# Side-chain requirements of a nanobody directed at signal peptidase I

A site built largely from β-strands poses two chemical problems at once: a partner must satisfy exposed backbone groups as it displaces water, and it must fit around the side chains that project between them. On this signal peptidase I from Actinomycetota, those side chains are a mixture of aliphatic, aromatic and basic groups. The binder examined here is a nanobody (VHH). All structures and binding outcomes are computed predictions, and none has been measured.

The target sequence, which may represent one domain of the enzyme, is: MSKFGRFGLVAVAGESMEPTFLNGDWLLVIWGAALKATNAVVIEREDRPGVFLVKRITRIENGKYWVEGDNKNRSTDSRTWGTLDEKEIVARVILRVRKGR

The starting nanobody is: QLQLVESGGGLVQAGGSLRLSCTASGSAQVMGWFRQGPGKEREFVAVIRMADGYTYYVDSVKGRFTISRDNAKNTLYLQMNSLKSEDTAVYYCAAQPDPSVPTPFYWGKGTRVTVSS

Backbone model:
């Protein structure tokens, strides 16, 4: 492969990951990385193509991923949708670039 | 397709300085530098928001490296001071046209920096 790892930046929208990530933060992410519980991830649900969300993998069961926003009361996530397939986890968050004021 | 061309790499003694440049074929909202040392994975170095110049650095280079840009020339710079042997790497320019669309960076082909002790 002529290219190592696939890095990118994504902008955080909304409140579902507060206080960990704030609206307007940029996240350095990597496509195709290994995933484990506690990782924050970018997801794209199969039934909502083109809609990207940031959530945290809280557990992995039988090759399926349970994800929740860190701001539990302001997040729609696996508590509503159930588990996600690995293909719905499009990138892993590496670090946050917090937007200055 | 956005194309990125780096230059300015070379051989330098520890404690020395180099300035890297990267010219982009078009505009991007974010540009940055990554590096890959011998036998290592590619790692983040610094990023700049092109519109307002906001910067962010990996801790190991803070105070030594300065990222900057010239929007009129679509050119990104990395001023590297107080170079250490662990800074030896191929340095890659990266660009993100729009970070609200989660796509991988566009990449240059890299420029080699060797820091001798």
């Amino acid at each position: 492969m002529s290219k190592f790892g696939r890095f990118g930046l994504v902008a955080v929208a909304g409140e579902s990951m507060e206080p960990t990530f704030l609206n307007g933060d940029w996240l350095l992410v990597i496509w195709g990385a290994a995933l484990k519980a506690t990782n924050a991830v970018v997801i794209e649900r199969e039934d909502r193509p083109g809609v990207f969300l940031v959530k945290r993998i809280t557990r992995i069961e039988n090759g399926k991923y349970w994800v929740e926003g860190d701001n539990k009361n302001r997040s729609t996530d696996s508590r509503t949708w159930g588990t996600l397939d690995e293909k719905e986890i499009v990138a892993r968050v590496i670090l946050r670039v917090r937007k200055g004021r | 397709q956005l194309q990125l061309v780096e230059s300015g790499g070379g051989l330098v003694q520890a404690g020395g300085s180099l300035r890297l440049s990267c010219t982009a074929s078009g505009s991007a909202q974010v540009m940055g530098w990554f590096r890959q040392g011998p036998g290592k994975e590619r790692e983040f170095v610094a990023v700049i928001r092109m519109a307002d110049g906001y910067t962010y650095y990996v801790d190991s280079v803070k105070g030594r490296f300065t990222i900057s840009r010239d929007n009129a020339k679509n050119t990104l710079y990395l001023q590297m001071n107080s170079l250490k042997s662990e800074d030896t790497a191929v340095y890659y320019c990266a660009a993100q046209p729009d970070p609200s669309v989660p796509t991988p960076f566009y990449w240059g082909k890299g420029t080699r920096v060797t820091v001798s002790s």

Numbering is sequential along each chain and follows no antibody scheme. Every mutation is made in the binder, and each mutant is compared with the reference, the best design up to that point.

## Phe105Tyr

Phe105, late in the binder's third complementarity-determining region (CDR3), lies against target Phe7, Gly8 and Leu9 and shares a backbone hydrogen bond with the first of these. Phe105Tyr is predicted to be strongly unfavorable for binding. The mutant cannot be placed on the target with confidence, possibly because the added hydroxyl is costly to bury against a nonpolar surface. Phenylalanine is retained.

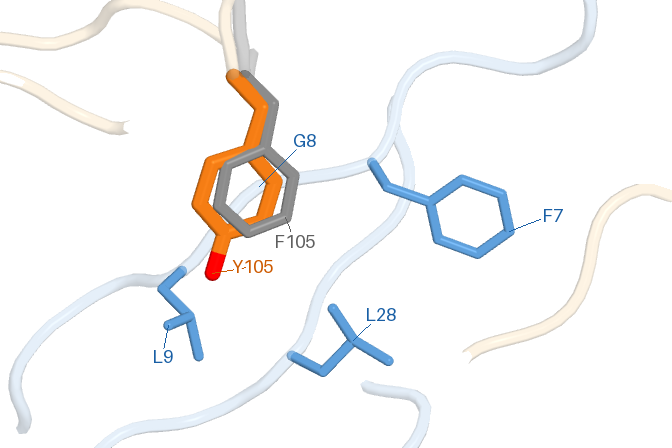
Phe105Tyr is overlaid on the reference pose, with the old side chain in gray, the new one in orange, and target Phe7, Gly8, Leu9 and Leu28 in blue. These views use one predicted model apiece and draw its polar contacts as dashes; a bond that most other predictions lack is treated as absent in the text.

## Tyr56Asp

Binder Tyr56, just beyond CDR2, rests on target Val97. As far as predicted binding goes, Tyr56Asp is detrimental, and the reference stands. No reliable complex emerges. A short, charged carboxylate is probably a poor substitute for a ring that covers a hydrophobic side chain.

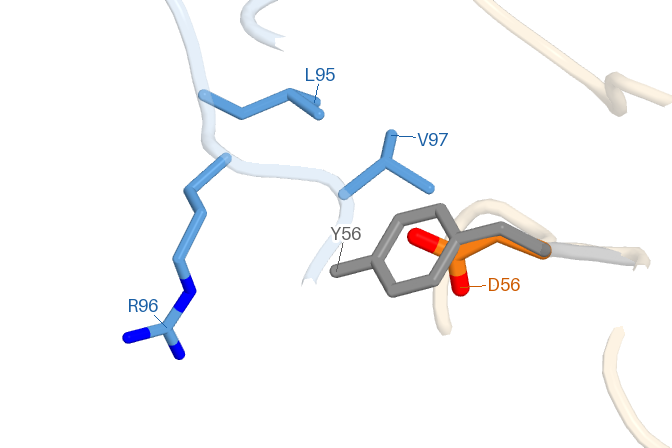
Tyr56Asp is overlaid on the reference pose beside target Leu95, Arg96 and Val97.

## Pro102Leu

Pro102 in CDR3 sits among target Val10, Trp31 and Phe52. In the prediction, the Pro102Leu mutant looks essentially unchanged, and it is not carried forward. Leucine keeps these partners and reaches target Val90, while binder Gln36 loses contact with target Phe4. The patch appears to accept a larger nonpolar group without rewarding it.

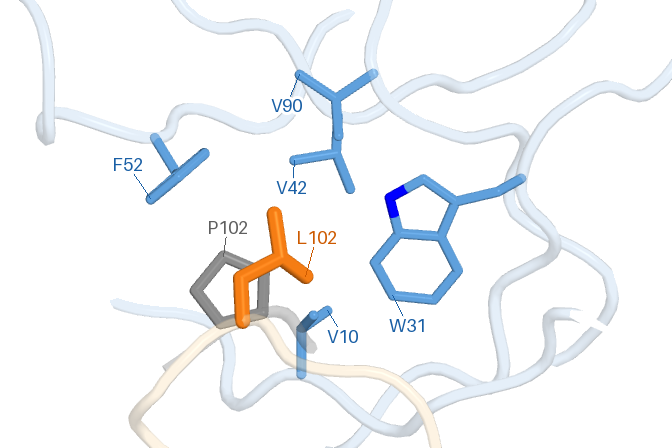
Pro102Leu is shown with target Val10, Trp31, Val42, Phe52 and Val90.

## Val30Ile

Val30 in CDR1 touches target Leu9 and Trp26. With Val30Ile on the binder, computed affinity roughly matches that of the reference, which is kept. Isoleucine meets the same residues, so its extra carbon seems to find nothing useful to cover.

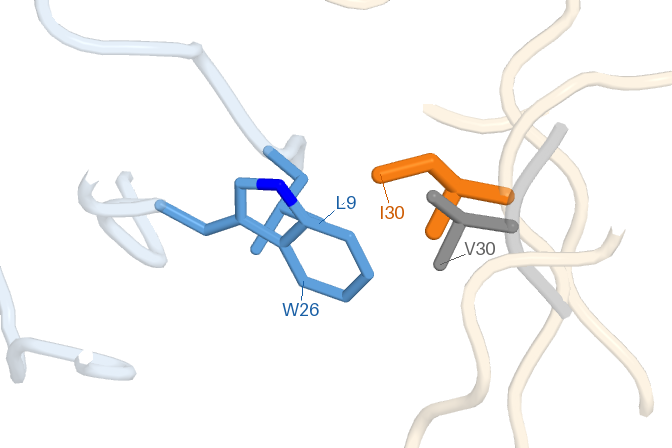
Val30Ile is shown beside target Leu9 and Trp26.

## Gln96Arg

Gln96, early in CDR3, forms a hydrogen bond to the backbone of target Leu9. In the Gln96Arg mutant, predicted recognition of the target is poorer than in the reference, so glutamine stays. The binding geometry becomes uncertain. Arginine is longer and its side chain cannot accept a hydrogen bond, which may prevent it from engaging the strand as the amide does.

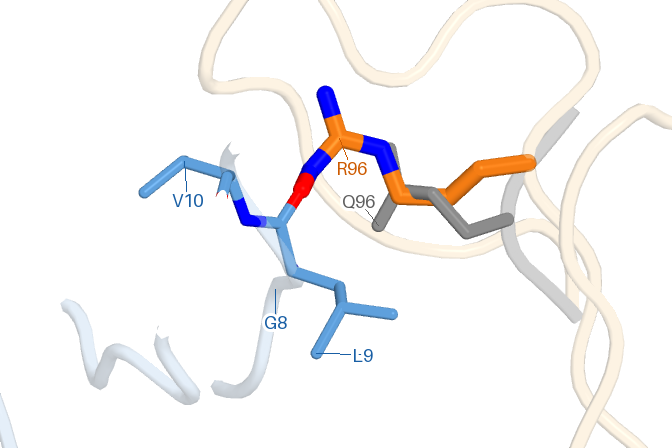
Gln96Arg is shown with target Gly8, Leu9 and Val10.

## Tyr54Asp

Tyr54 in CDR2 is hydrogen-bonded to the backbone of target Arg98. Tyr54Asp has no appreciable effect on modelled binding and is not adopted. Aspartate makes no persistent contact with the target, and binder Pro104 parts from target Arg6. The tyrosine's hydrogen bond therefore seems dispensable in this background.

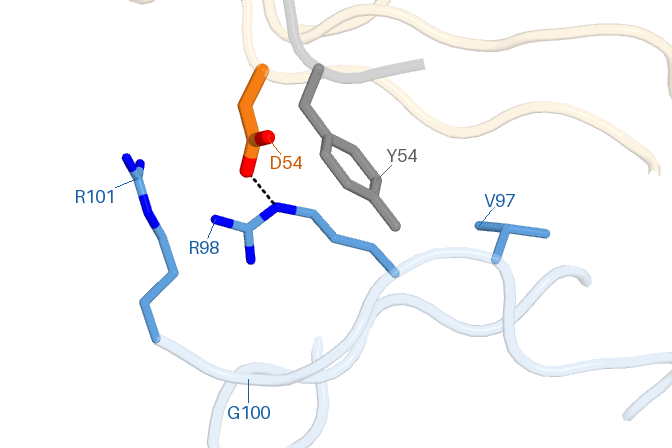
Tyr54Asp is shown with target Val97, Arg98, Gly100 and Arg101.

## Pro99Leu

Pro99 in CDR3 contacts target Leu9, and its backbone pairs with that of target Ala11. For predicted binding, Pro99Leu is beneficial, and the mutant becomes the reference. Leucine loses the backbone bond but spans target Leu9 and Trp26. Its longer reach plausibly buries more of this hydrophobic surface than the compact proline ring can.

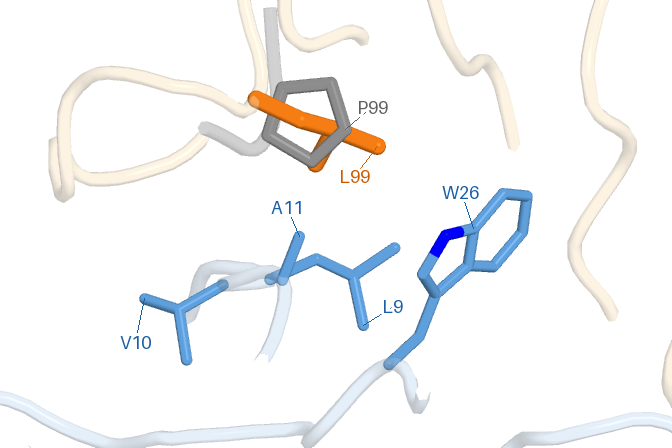
Pro99Leu is shown with target Leu9, Val10, Ala11 and Trp26.

## Pro104Leu

Pro104, further along CDR3, lies against target Arg6 and Trp31. As modelled, the Pro104Leu mutant looks like a large step backward and is discarded. It yields no dependable pose, so contacts cannot explain the loss. Leucine's branched shape may fit poorly here or disturb the loop next to binder Phe105.

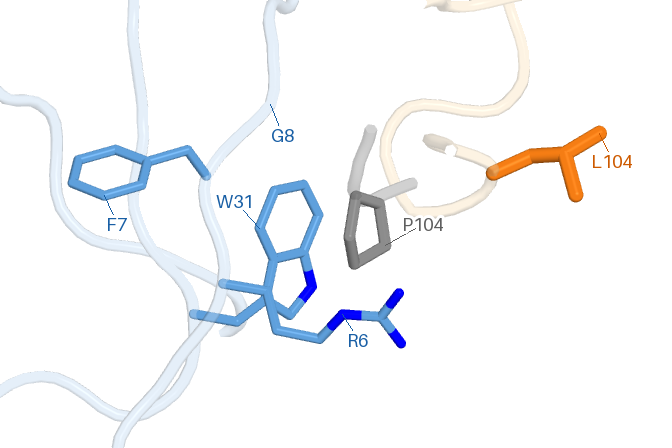
Pro104Leu is overlaid on the reference pose near target Arg6, Phe7, Gly8 and Trp31.

## Tyr54Phe

In the current reference, binder Tyr54 is hydrogen-bonded to the backbone of target Val97 and Arg98 and leans on target Arg98 and Lys99. With Tyr54Phe, expected affinity is about level with the reference, and tyrosine remains. Phenylalanine lies along target Val97, Arg98, Lys99 and Gly100 without hydrogen bonds, suggesting that the hydroxyl brings little net benefit.

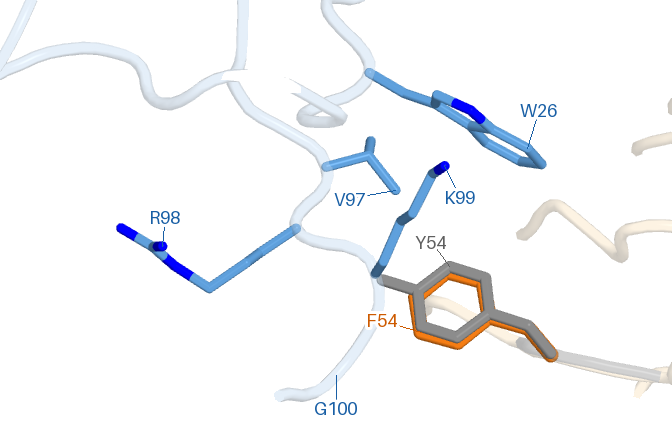
Tyr54Phe is shown with target Trp26 and the stretch from Val97 to Gly100.

## Val30Ala

Binder Val30 still contacts target Leu9 and Trp26, partners it now shares with binder Leu99. In the Val30Ala mutant, computed recognition of the target improves over the reference, and the mutation is carried forward with Pro99Leu.

Alanine touches only target Trp26. Elsewhere, binder Val47 reaches that same tryptophan, binder Leu99 forms a backbone hydrogen bond with target Ala11, and binder Pro102 meets target Val42, although binder Tyr54 leaves target Arg98. The smaller side chain may give the neighboring loops room to settle.

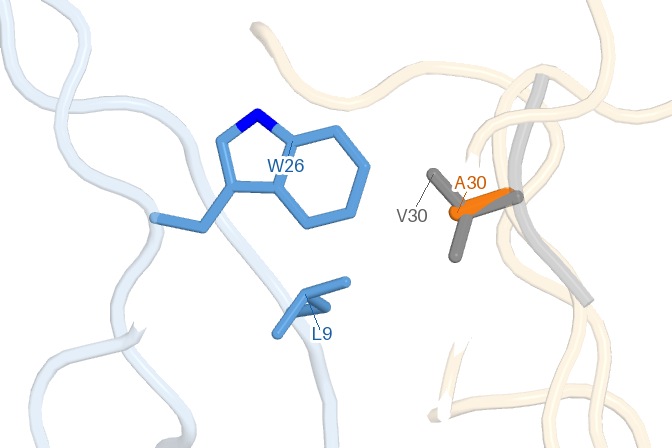
Val30Ala is shown beside target Leu9 and Trp26.

## Pro102Leu revisited

Binder Pro102 now nestles against target Trp31, Val42 and Phe52. Pro102Leu is predicted to have essentially no effect, and proline is kept. Leucine adds target Val10 and Val90, while binder Tyr54 loses target Trp26. Once more, broader contact at this position does not translate into a better prediction.

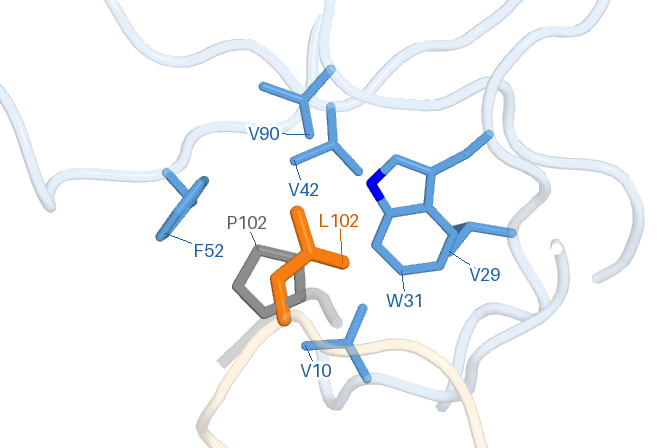
Pro102Leu is shown among target Val10, Val29, Trp31, Val42, Phe52 and Val90.

## Phe105Tyr revisited

Binder Phe105 now covers target Leu28 as well as Phe7, Gly8 and Leu9, with its backbone hydrogen bond intact. In terms of computed binding, Phe105Tyr is detrimental and is set aside. Tyrosine preserves the bond and most of the packing but loses target Leu28, and binder Tyr54 loses a hydrogen bond to the backbone of target Lys99. The hydroxyl probably keeps the ring from seating fully in its nonpolar surroundings.

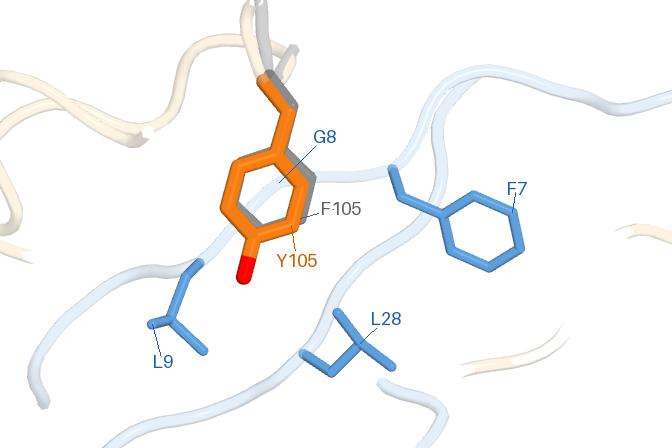
Phe105Tyr is shown with target Phe7, Gly8, Leu9 and Leu28.

## Phe105Ser

Serine replaces the same binder ring, which lies over target Phe7, Gly8, Leu9 and Leu28. The Phe105Ser mutant looks like a major setback in the prediction, and the reference is unchanged. At this position only the backbone bond to target Phe7 survives, and binder Arg42 also separates from target Phe4. Backbone pairing appears insufficient without hydrophobic packing beside it.

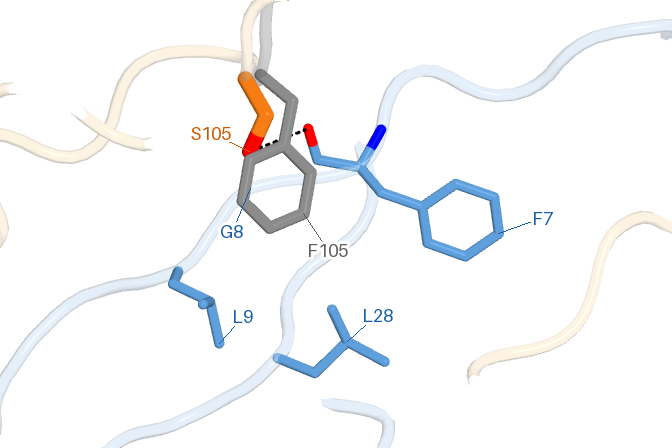
Phe105Ser is shown with target Phe7, Gly8, Leu9 and Leu28.

## Tyr54Val

Binder Tyr54 here contacts target Trp26, Val97 and Lys99 and is hydrogen-bonded to the lysine's backbone. With Tyr54Val on the binder, predicted affinity decreases relative to the reference, so tyrosine stays.

Valine touches only target Arg98. Binder Val47 shifts from target Trp26 to Val97, binder Leu99 loses its bond to target Ala11, and binder Pro102 leaves target Val42, while new contacts form at target Phe4 and Gly5. Since aspartate is tolerated in an earlier background, this rearrangement, perhaps caused by valine's β-branching, may matter more than the missing ring.

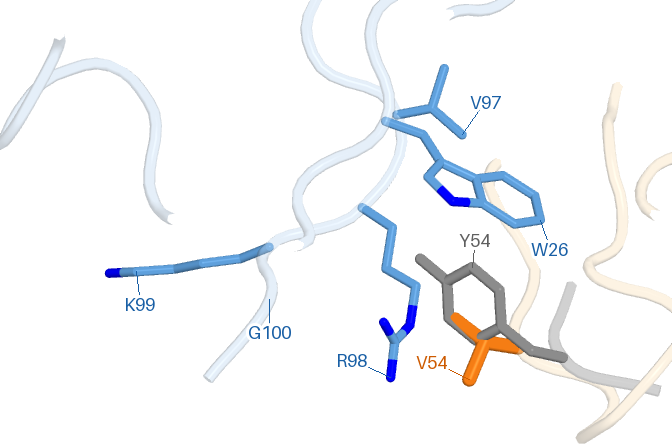
Tyr54Val is shown with target Trp26, Val97, Arg98, Lys99 and Gly100.

## Arg49Phe

Arg49 in CDR2 rests on target Trp26, with its positive charge near that of target Lys99. In the Arg49Phe mutant, modelled recognition of the target is improved, and this design becomes the reference.

Phenylalanine contacts target Trp26, Val97 and Arg98, and binder Asp52 gains a salt bridge to that arginine. Binder Val47 moves from target Trp26 to Val97, while binder Tyr54 trades target Trp26 and the Lys99 hydrogen bond for Arg98. Relief of charge repulsion and added nonpolar packing probably both help, although this mutant cannot separate them.

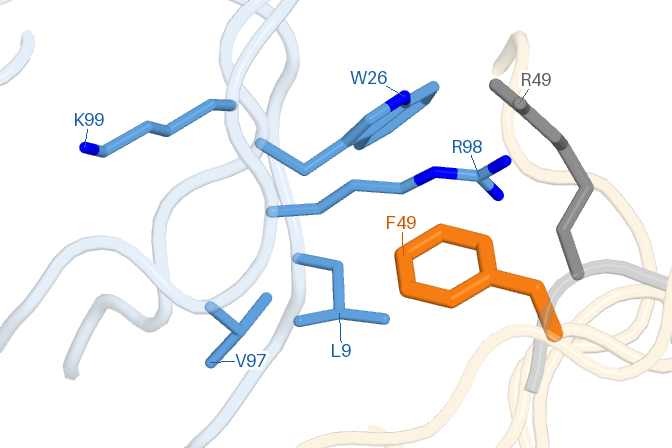
Arg49Phe is shown with target Leu9, Trp26, Val97, Arg98 and Lys99.

## Tyr54Trp

Binder Tyr54 now touches only target Arg98. Tyr54Trp has no clear effect on computed binding and is not retained. Tryptophan keeps that contact and adds a hydrogen bond to the backbone of target Val97. Binder Arg42 gains a hydrogen bond to target Ser2, and binder Trp107 loses one to the backbone of target Gly5. These changes may offset one another or simply count for little.

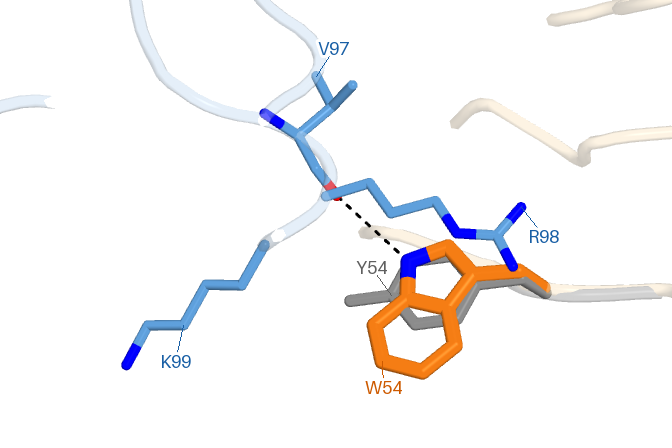
Tyr54Trp is shown beside target Val97, Arg98 and Lys99.

## Pro104Tyr

Binder Pro104 remains against target Arg6 and Trp31. In the prediction, the Pro104Tyr mutant looks neither better nor worse, and proline stays. Tyrosine keeps both partners, the backbone of binder Thr103 gains a hydrogen bond to target Trp31, and binder Trp107 loses its bond to target Gly5. Proline thus seems not to be essential. A flat ring may fit where leucine does not, though the two mutants have different backgrounds.

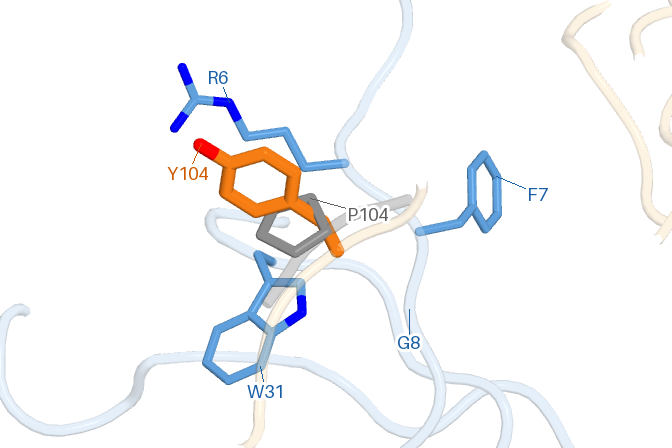
Pro104Tyr is shown with target Arg6, Phe7, Gly8 and Trp31.

## Ala51Ser

Ala51 in CDR2 has no lasting contact with the target. With Ala51Ser, predicted affinity approximately matches that of the reference, which is retained. Serine also stays clear of the target, the likely reason for its neutrality, although binder Trp107 again loses its bond to target Gly5.

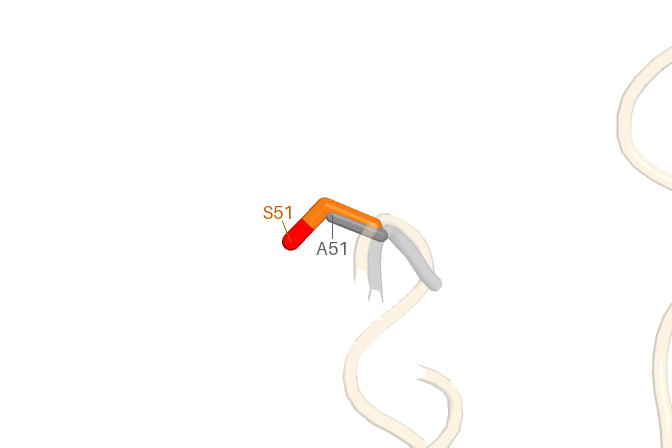
Ala51Ser is shown with no target residue near enough to be drawn.

## The resulting design and what the predictions favor

The best design of the series combines Val30Ala, Arg49Phe and Pro99Leu. It is predicted to bind far better than the starting nanobody, and its interface is modelled with confidence.

Its sequence is: QLQLVESGGGLVQAGGSLRLSCTASGSAQAMGWFRQGPGKEREFVAVIFMADGYTYYVDSVKGRFTISRDNAKNTLYLQMNSLKSEDTAVYYCAAQPDLSVPTPFYWGKGTRVTVSS

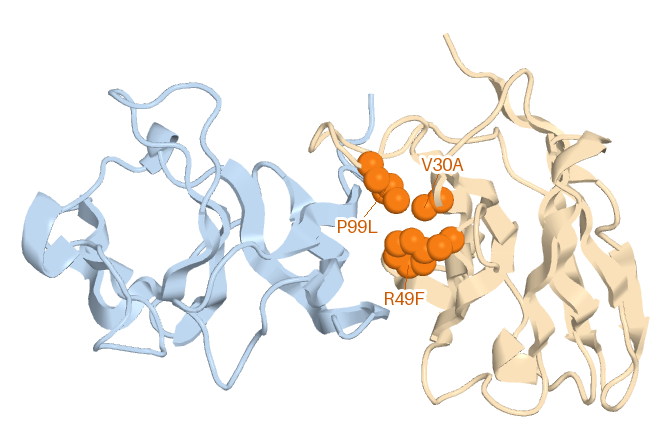
The whole final complex is shown with the target in pale blue, the binder in pale orange, and the side chains of Val30Ala, Arg49Phe and Pro99Leu as orange spheres.

The predictions favor a binder that hydrogen-bonds to the target strand from Phe7 to Leu9 and covers the nonpolar side chains around it. Binder Phe105 and Gln96 anchor this arrangement, the first with a hydrophobic ring and backbone pairing, the second with a neutral amide. Near target Leu9 and Trp26, the preferred binder combination is a leucine at 99 and a small alanine at 30.

Around target Val97 and Arg98, the predictions favor uncharged aromatic rings at binder positions 49 and 56. Binder Asp52 supplies a salt bridge there, and framework residues Phe34, Phe44, Val47 and Trp107 extend the hydrophobic contact across the site, although none of these is tested by mutation. Other binder positions allow some choice without predicted gain: proline or leucine at 102, proline or tyrosine at 104, alanine or serine at 51, and aromatic residues or, in the starting background, aspartate at 54.

On the same computed evidence, a binder should avoid tyrosine or serine at 105, leucine at 104, arginine at 96, aspartate at 56 and valine at 54, and it fares better with a hydrophobic ring at 49 than with a positive charge close to target Lys99.